Scientist: The target is a bacterial OB-fold nucleic acid binding domain-containing protein: MKKSLISLFSMLIMSFSVHATEARIEAYKAPFHVGETVMACGKVAQVSQGKKSQYLNLDKSYPNQTLTILIWNRNLKPFEERFGKLDNLEDQKICVRGKITEYKNKLQIQVSNPQYLRLMK

The starting binder is a nanobody, numbered sequentially along its chain: EVQLLESGGGEVQPGGSLRLSCAASGFTVSRDWMSWYRQAPGKQREWVSVITDSGETNYAESVKGRFTISRDNAKNTLYLQMSSLRAEDTAVYYCAKYSFSRGGISLYWGQGTLVTVKP

Predicted starting complex, target first:
Amino acid sequence: MKKSLISLFSMLIMSFSVHATEARIEAYKAPFHVGETVMACGKVAQVSQGKKSQYLNLDKSYPNQTLTILIWNRNLKPFEERFGKLDNLEDQKICVRGKITEYKNKLQIQVSNPQYLRLMK
Amino acid sequence: EVQLLESGGGEVQPGGSLRLSCAASGFTVSRDWMSWYRQAPGKQREWVSVITDSGETNYAESVKGRFTISRDNAKNTLYLQMSSLRAEDTAVYYCAKYSFSRGGISLYWGQGTLVTVKP
Repeated sequence: MKKSLISLFSMLIMSFSVHATEARIEAYKAPFHVGETVMACGKVAQVSQGKKSQYLNLDKSYPNQTLTILIWNRNLKPFEERFGKLDNLEDQKICVRGKITEYKNKLQIQVSNPQYLRLMK
Repeated sequence: EVQLLESGGGEVQPGGSLRLSCAASGFTVSRDWMSWYRQAPGKQREWVSVITDSGETNYAESVKGRFTISRDNAKNTLYLQMSSLRAEDTAVYYCAKYSFSRGGISLYWGQGTLVTVKP
């Protein structure tokens, strides 16, 4: 009767991380990751205004951008508090965490909080 | 000049299968990222699947396990094998080529082929 031996054998618990790790991608790879949450990185080539939103177009200006970062105007204030006018991001490298979606044949990430947008060196 | 010509569409019963083809000219299919899109009546065009130059594939959640993208490099042709078809798969299907020139992305489109899944 070696209950302690069975107990030691039972203590070998394979611990595995349930931490989800998002892929970090260059923005030009966005077409492979449609529907996925990623951290996408690129240079802001153009900041533009729509009727209800602001756009950061990565790598090239519309219509040749690799990925569009969409910020709804209703969410804009915290971004302006952190970054100033979004035009200040032009020519800066950024990374954005979010889900890649497709709208009118263009790929985008909608971002609602500045914590998901990082300026890179 | 890039040209993409889709074929293989038609009418099919629910649960049936079709294979779409996209004959390409003006570029080499295996050197580019290729994709299928579809547009149902009255809806926006939506992404279906992609194959990269290295042969990696990905699919919209709505078609995973039912659709397979592939290519035949000798024929310079892209395929979409569709199985377990449903009424909501009814759409015009478009072949697309990605262009990664000058650090940007643009898409070249075919003319489309109609798939009708009769309820």

Colleague: All structures and effects on binding here are computed, not measured.

Scientist: What does V50N/G104S do in the first trial?

Colleague: The modelled interaction gets much weaker, and the nanobody can no longer be placed reliably. Beforehand, binder Val50 in CDR2 rests against target Phe32, while Gly104 in CDR3 grazes target Lys60, Asn64 and Thr66. A polar amide may suit the aromatic ring poorly, and serine may crowd the loop, but this trial cannot separate the two. The starting sequence remains the working design.

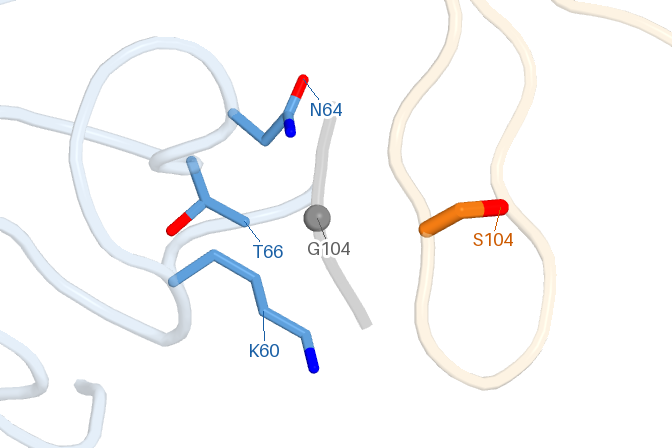
G104S is overlaid on the earlier pose near target Lys60, Asn64 and Thr66, with the old residue gray, the new one orange and the target's residues blue. These views use one predicted model apiece and draw its polar contacts as dashes; the text follows the consensus of the predictions, so the two can differ.

Scientist: How does T52E fare?

Colleague: It is a far poorer predicted binder and is dropped. Binder Thr52, also in CDR2, lies against target Phe32, and the variant has no dependable pose. Glutamate is longer and charged, so a likely cost is stripping water from a carboxylate beside a nonpolar ring.

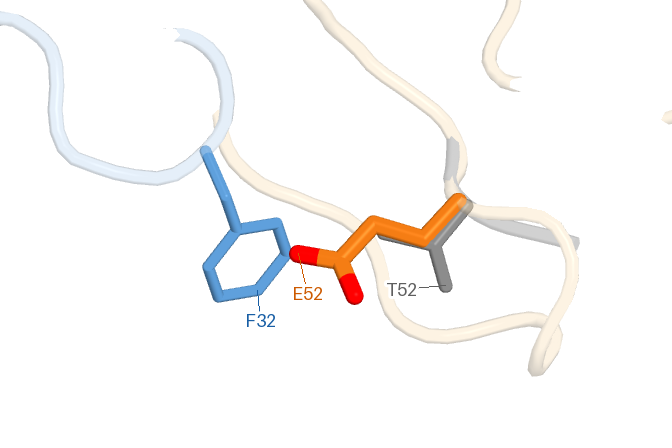
T52E is overlaid on the earlier pose beside target Phe32.

Scientist: And G104S on its own?

Colleague: The modelled interaction gets weaker, so glycine stays. The placement becomes uncertain even though binder Gly104 only brushes the target, which suggests that its small size or backbone freedom matters. The loss is milder than with V50N/G104S, implying that V50N adds harm of its own in that pair.

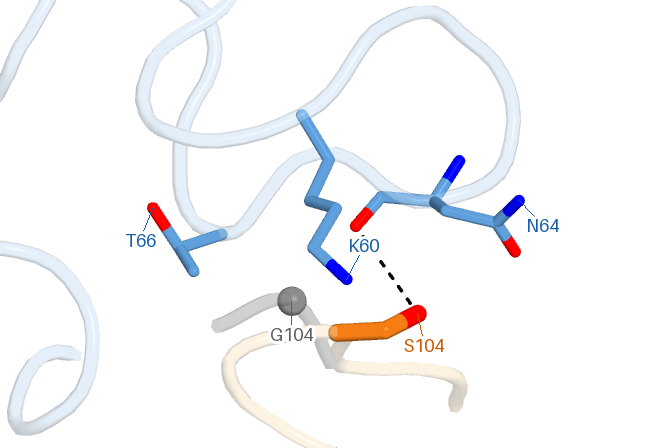
G104S is shown with target Lys60, Asn64 and Thr66.

Scientist: What happens with R102G, in CDR3?

Colleague: This gives a better predicted binder, which becomes the working design. Binder residue 102 hydrogen-bonds to target Lys60 through its backbone both before and after, so that bond does not need the arginine side chain. Removing a positive charge near a lysine may ease repulsion, or glycine may let the loop settle more comfortably.

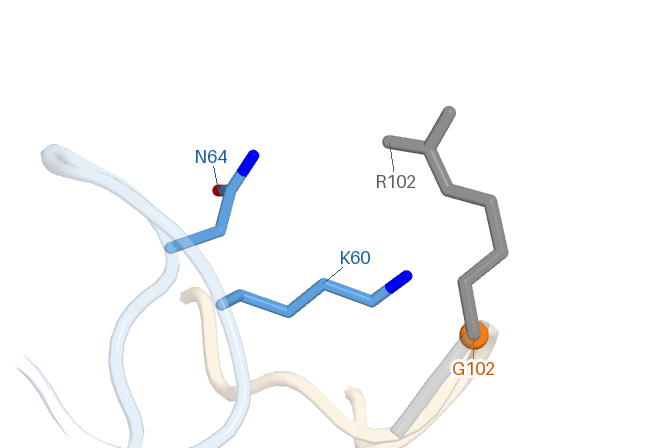
R102G is shown with target Lys60 and Asn64.

Scientist: What does G104F do on that background?

Colleague: It makes the modelled interaction much weaker and is discarded. The light contact of binder Gly104 with target Lys60, Asn64 and Thr66 gives way to an unresolved pose. There may be no room for a ring where the loop passes these residues.

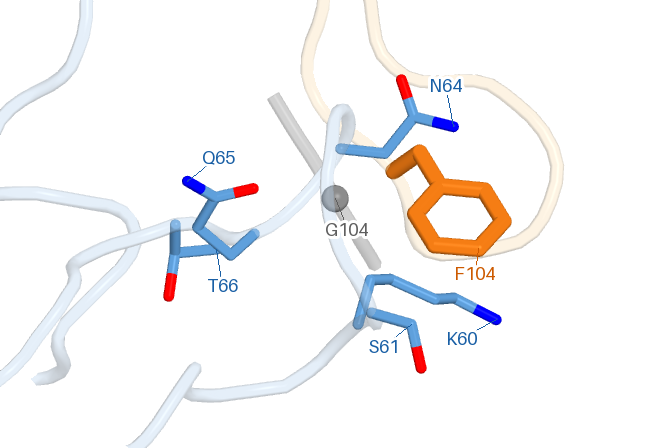
G104F is overlaid on the earlier pose near target Lys60, Asn64, Gln65 and Thr66.

Scientist: And G104Y?

Colleague: That is also a far poorer predicted binder, with no trustworthy placement. Tyrosine's hydroxyl could in principle bond to the polar target residues nearby, yet it brings no rescue. Small polar and large aromatic replacements both lose, so the working design keeps Gly104, where any side chain may be a burden.

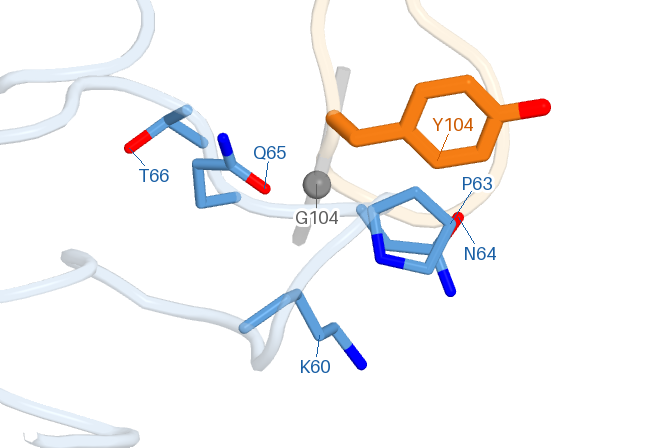
G104Y is shown with target Lys60, Pro63, Asn64, Gln65 and Thr66.

Scientist: What comes of V50I/N58V/G103H?

Colleague: The modelled interaction gets much weaker, no clear pose emerges, and none is kept. Binder Asn58 touches target Phe32 and hydrogen-bonds to its backbone and to target Glu36, bonds a valine side chain cannot make. Isoleucine also adds bulk beside Phe32, and histidine replaces a glycine skimming target Asp59, Lys60 and Thr66. Any of these could contribute.

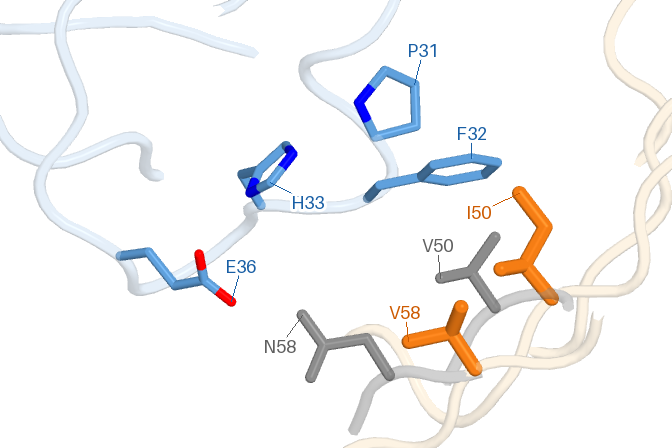
N58V and V50I are shown with target Pro31, Phe32, His33 and Glu36.

Scientist: How about W33I/E56M?

Colleague: The pair makes a far poorer predicted binder and is set aside. In the working design, Trp33 of CDR1 covers target Lys29, Pro31 and Phe32, and binder Glu56 also leans on Phe32. The variant cannot be positioned with confidence. Isoleucine probably cannot replace the broad indole face, though the methionine may share the blame.

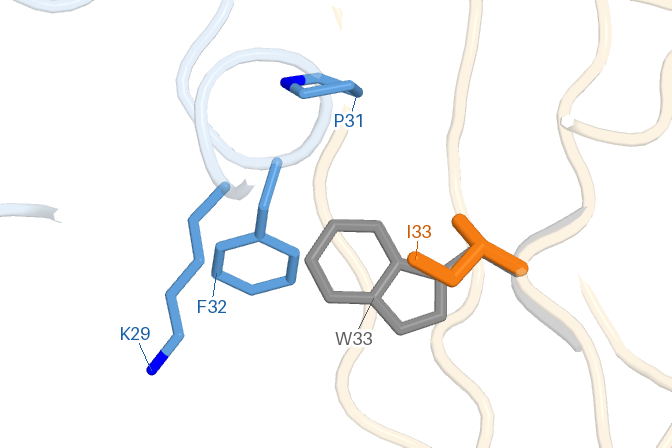
W33I is overlaid on the earlier pose with target Lys29, Pro31 and Phe32.

Scientist: What is the result of Y98W/G102D/S106E?

Colleague: A much weaker modelled interaction, so the working design stands. Its Tyr98 sits against target Pro31, its Gly102 bonds to target Lys60, and its Ser106 just reaches target Asn64. A larger ring and two new negative charges might disturb CDR3, but without a reliable new pose the cause stays open.

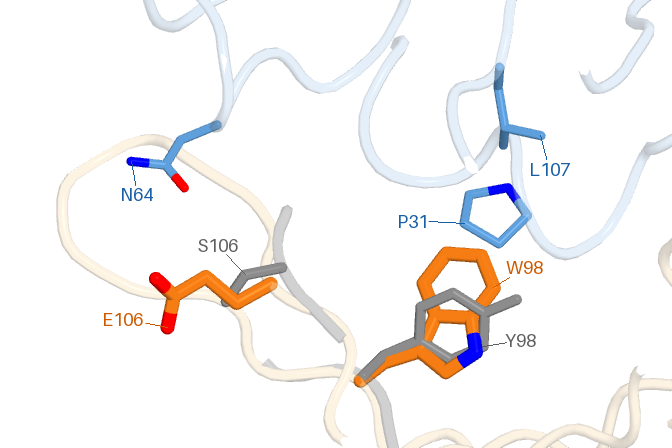
Y98W and S106E are overlaid on the earlier pose with target Pro31, Asn64 and Leu107.

Scientist: Where does E56D/G103S/S106I lead?

Colleague: To a far poorer predicted binder with no settled placement, which is not carried forward. Shortening binder Glu56 could reduce its contact with target Phe32. In CDR3, serine removes a flexible glycine and isoleucine puts a nonpolar group near target Asn64. Their effects cannot be told apart.

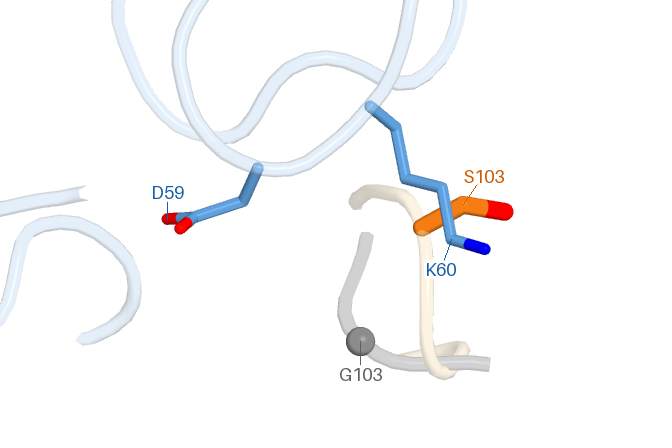
G103S is overlaid on the earlier pose near target Asp59 and Lys60.

Scientist: What about V50Y/T52I/G103N?

Colleague: The modelled interaction becomes much weaker, the pose is uncertain, and all three are dropped. Binder Val50 and Thr52 both meet target Phe32, so enlarging them together may overfill the space around that ring. Losing binder Gly103 near target Lys60 could matter too.

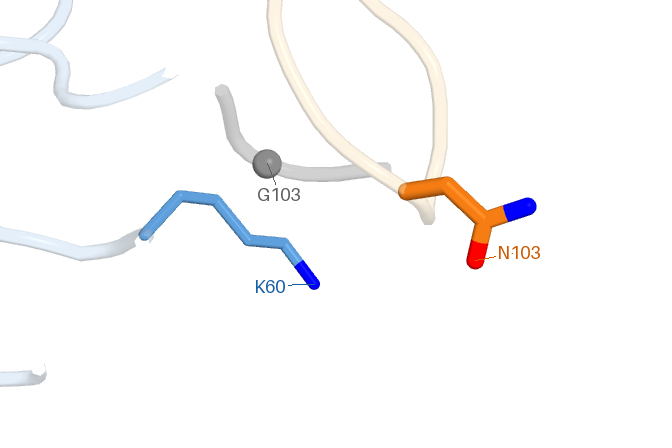
G103N is overlaid on the earlier pose beside target Lys60.

Scientist: How does the single mutation W33L do?

Colleague: It yields a far poorer predicted binder, so tryptophan stays. No convincing pose replaces the one in which binder Trp33 spans target Lys29, Pro31 and Phe32. This trial isolates the position and suggests that being hydrophobic is not enough. A wide, flat ring seems to suit the target's proline and phenylalanine.

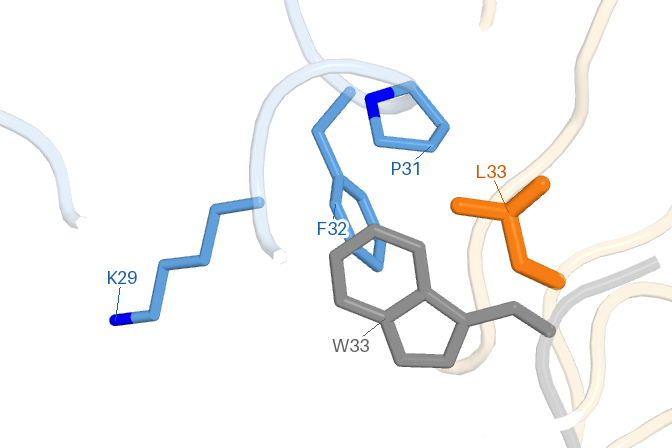
W33L is shown with target Lys29, Pro31 and Phe32.

Scientist: What follows from V29F/T57I?

Colleague: The modelled interaction gets stronger, and both mutations join the working design. Binder residue 29 in CDR1 has no lasting target contact in either form, and residue 57 in CDR2 only grazes target Phe32 before and after. Binder Trp33 even loses its contact with target Lys29. The contacts do not explain the gain, though an effect on loop shape is possible.

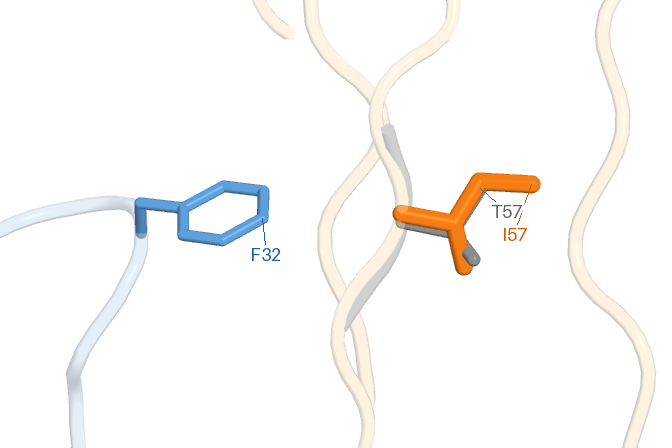
T57I is shown beside target Phe32.

Scientist: And D32S/S106T?

Colleague: That is a poorer predicted binder, and the pair is not adopted. In the current working design, Ser106 hydrogen-bonds to target Asn64, whereas threonine loses that bond and merely brushes target Lys106. Binder residue 32 makes no consistent contact either way. The lost bond is a plausible cause, though it is not isolated.

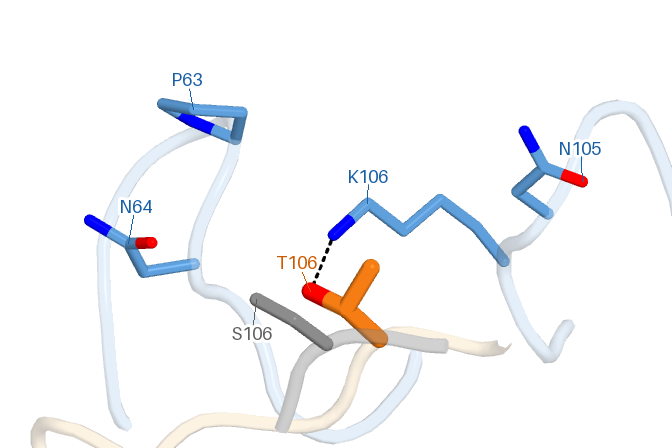
S106T is shown with target Pro63, Asn64, Asn105 and Lys106.

Scientist: What does I57T/Y98H/G103W give?

Colleague: A much weaker modelled interaction with no dependable pose, leaving the working design unchanged. Binder residue 57 reverts to threonine, histidine offers target Pro31 a smaller and more polar ring, and tryptophan puts great bulk where glycine passes target Asp59, Lys60 and Thr66. Each is a possible cause.

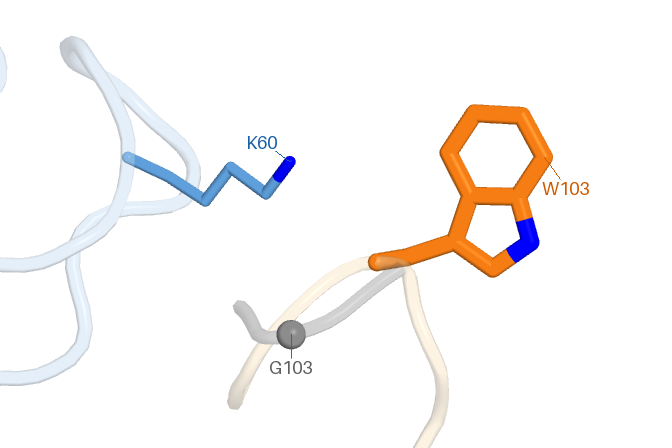
G103W is overlaid on the earlier pose beside target Lys60.

Scientist: How does Y98W/I105H turn out?

Colleague: It is a far poorer predicted binder and is rejected. Binder Trp98 keeps the contact with target Pro31 and adds target Leu107. Binder His105, like isoleucine, lies against target Tyr28, Pro31 and Thr66, but trades the backbone-to-backbone bond with Asn64 for bonds to the backbones of Tyr28 and Thr66. Elsewhere, binder Gly102 loses its bond to target Lys60, and binder Trp109 its contact with target Glu102. The new contacts apparently fail to repay those losses.

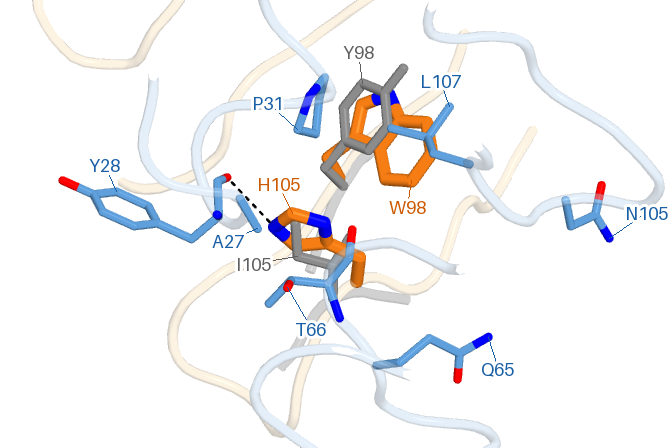
I105H and Y98W are shown with target Tyr28, Pro31, Thr66 and Leu107.

Scientist: What is the effect of D32S/S101A/L107I?

Colleague: The modelled interaction gets stronger, and all three enter the working design. In CDR3, binder Leu107 rests on target Asn105, while its isoleucine replacement meets the target's own Leu107. Pairing two nonpolar side chains could explain the gain. Binder residues 32 and 101 have no persistent target contact before or after, but may help indirectly.

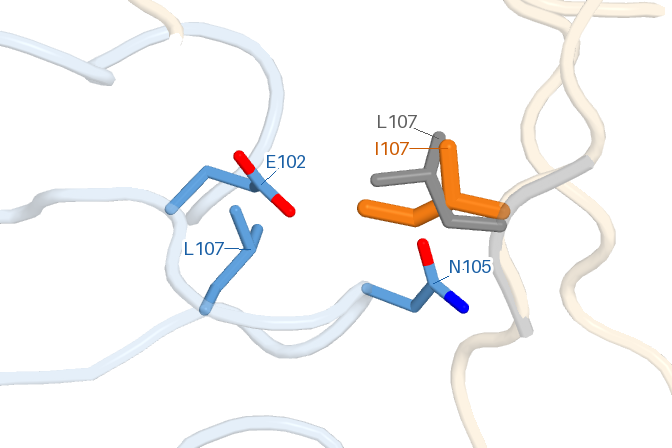
The binder's L107I is shown with target Glu102, Asn105 and Leu107.

Scientist: What happens with G104T/I105A?

Colleague: The result is a far poorer predicted binder, and neither mutation is kept. Alanine gives up the packing of binder Ile105 against target Tyr28, Pro31 and Thr66, and its backbone bond moves from target Asn64 to Gln65. Binder Thr104 makes only glancing contact. Some contacts appear elsewhere, but binder Tyr37, Arg45 and Asn58 lose their links to target Glu102, Asn105 and Glu36, respectively. The whole interface seems to shift.

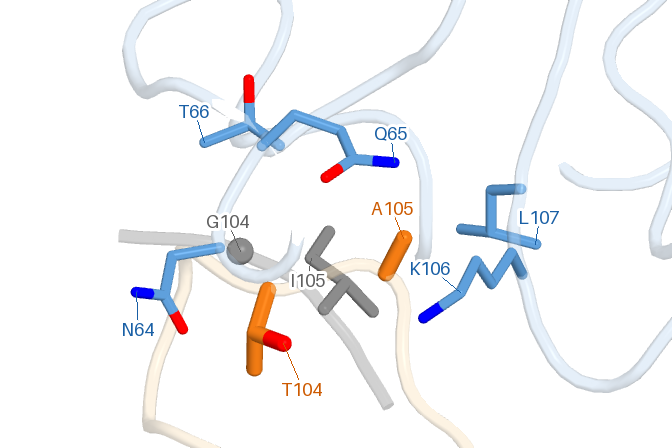
I105A and G104T are shown with the old binder overlaid on the new pose, near target Asn64, Gln65 and Thr66.

Scientist: Which design is best overall?

Colleague: The one carrying V29F/D32S/T57I/S101A/R102G/L107I, a far better predicted binder than the start, with a confidently modelled interface: EVQLLESGGGEVQPGGSLRLSCAASGFTFSRSWMSWYRQAPGKQREWVSVITDSGEINYAESVKGRFTISRDNAKNTLYLQMSSLRAEDTAVYYCAKYSFAGGGISIYWGQGTLVTVKP

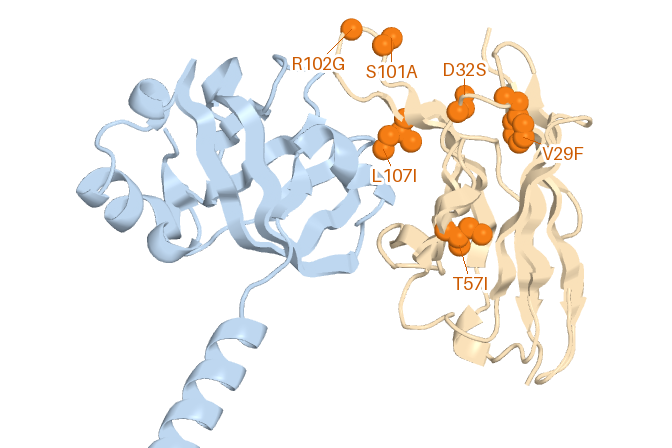
The final complex is shown with the target pale blue, the binder pale orange and the side chains that differ from the start as orange spheres.

Scientist: So what does this target want from a binder?

Colleague: The predictions favor a close fit around target Pro31 and Phe32. The binder supplies aromatic rings at Trp33, Tyr98 and Phe100, compact side chains at Val50 and Thr52, packing from Glu56, and hydrogen bonds from Asn58. Single mutations support Trp33 and Thr52 most directly.

In CDR3, they favor glycine at 102 and 104, backbone bonds to target Lys60 and Asn64, and branched nonpolar side chains at 105 and 107. The framework takes part too. Binder Arg45 forms a salt bridge with target Glu102, which binder Tyr37 and Trp109 also touch, and binder Trp47 covers target Val34.

They argue against an aliphatic replacement for binder Trp33, a negative charge at 52 and a side chain at 104. Changes at binder positions 50, 56, 58, 98, 103 and 105 also deserve caution, although those lose only in combinations, where the blame cannot be fully assigned.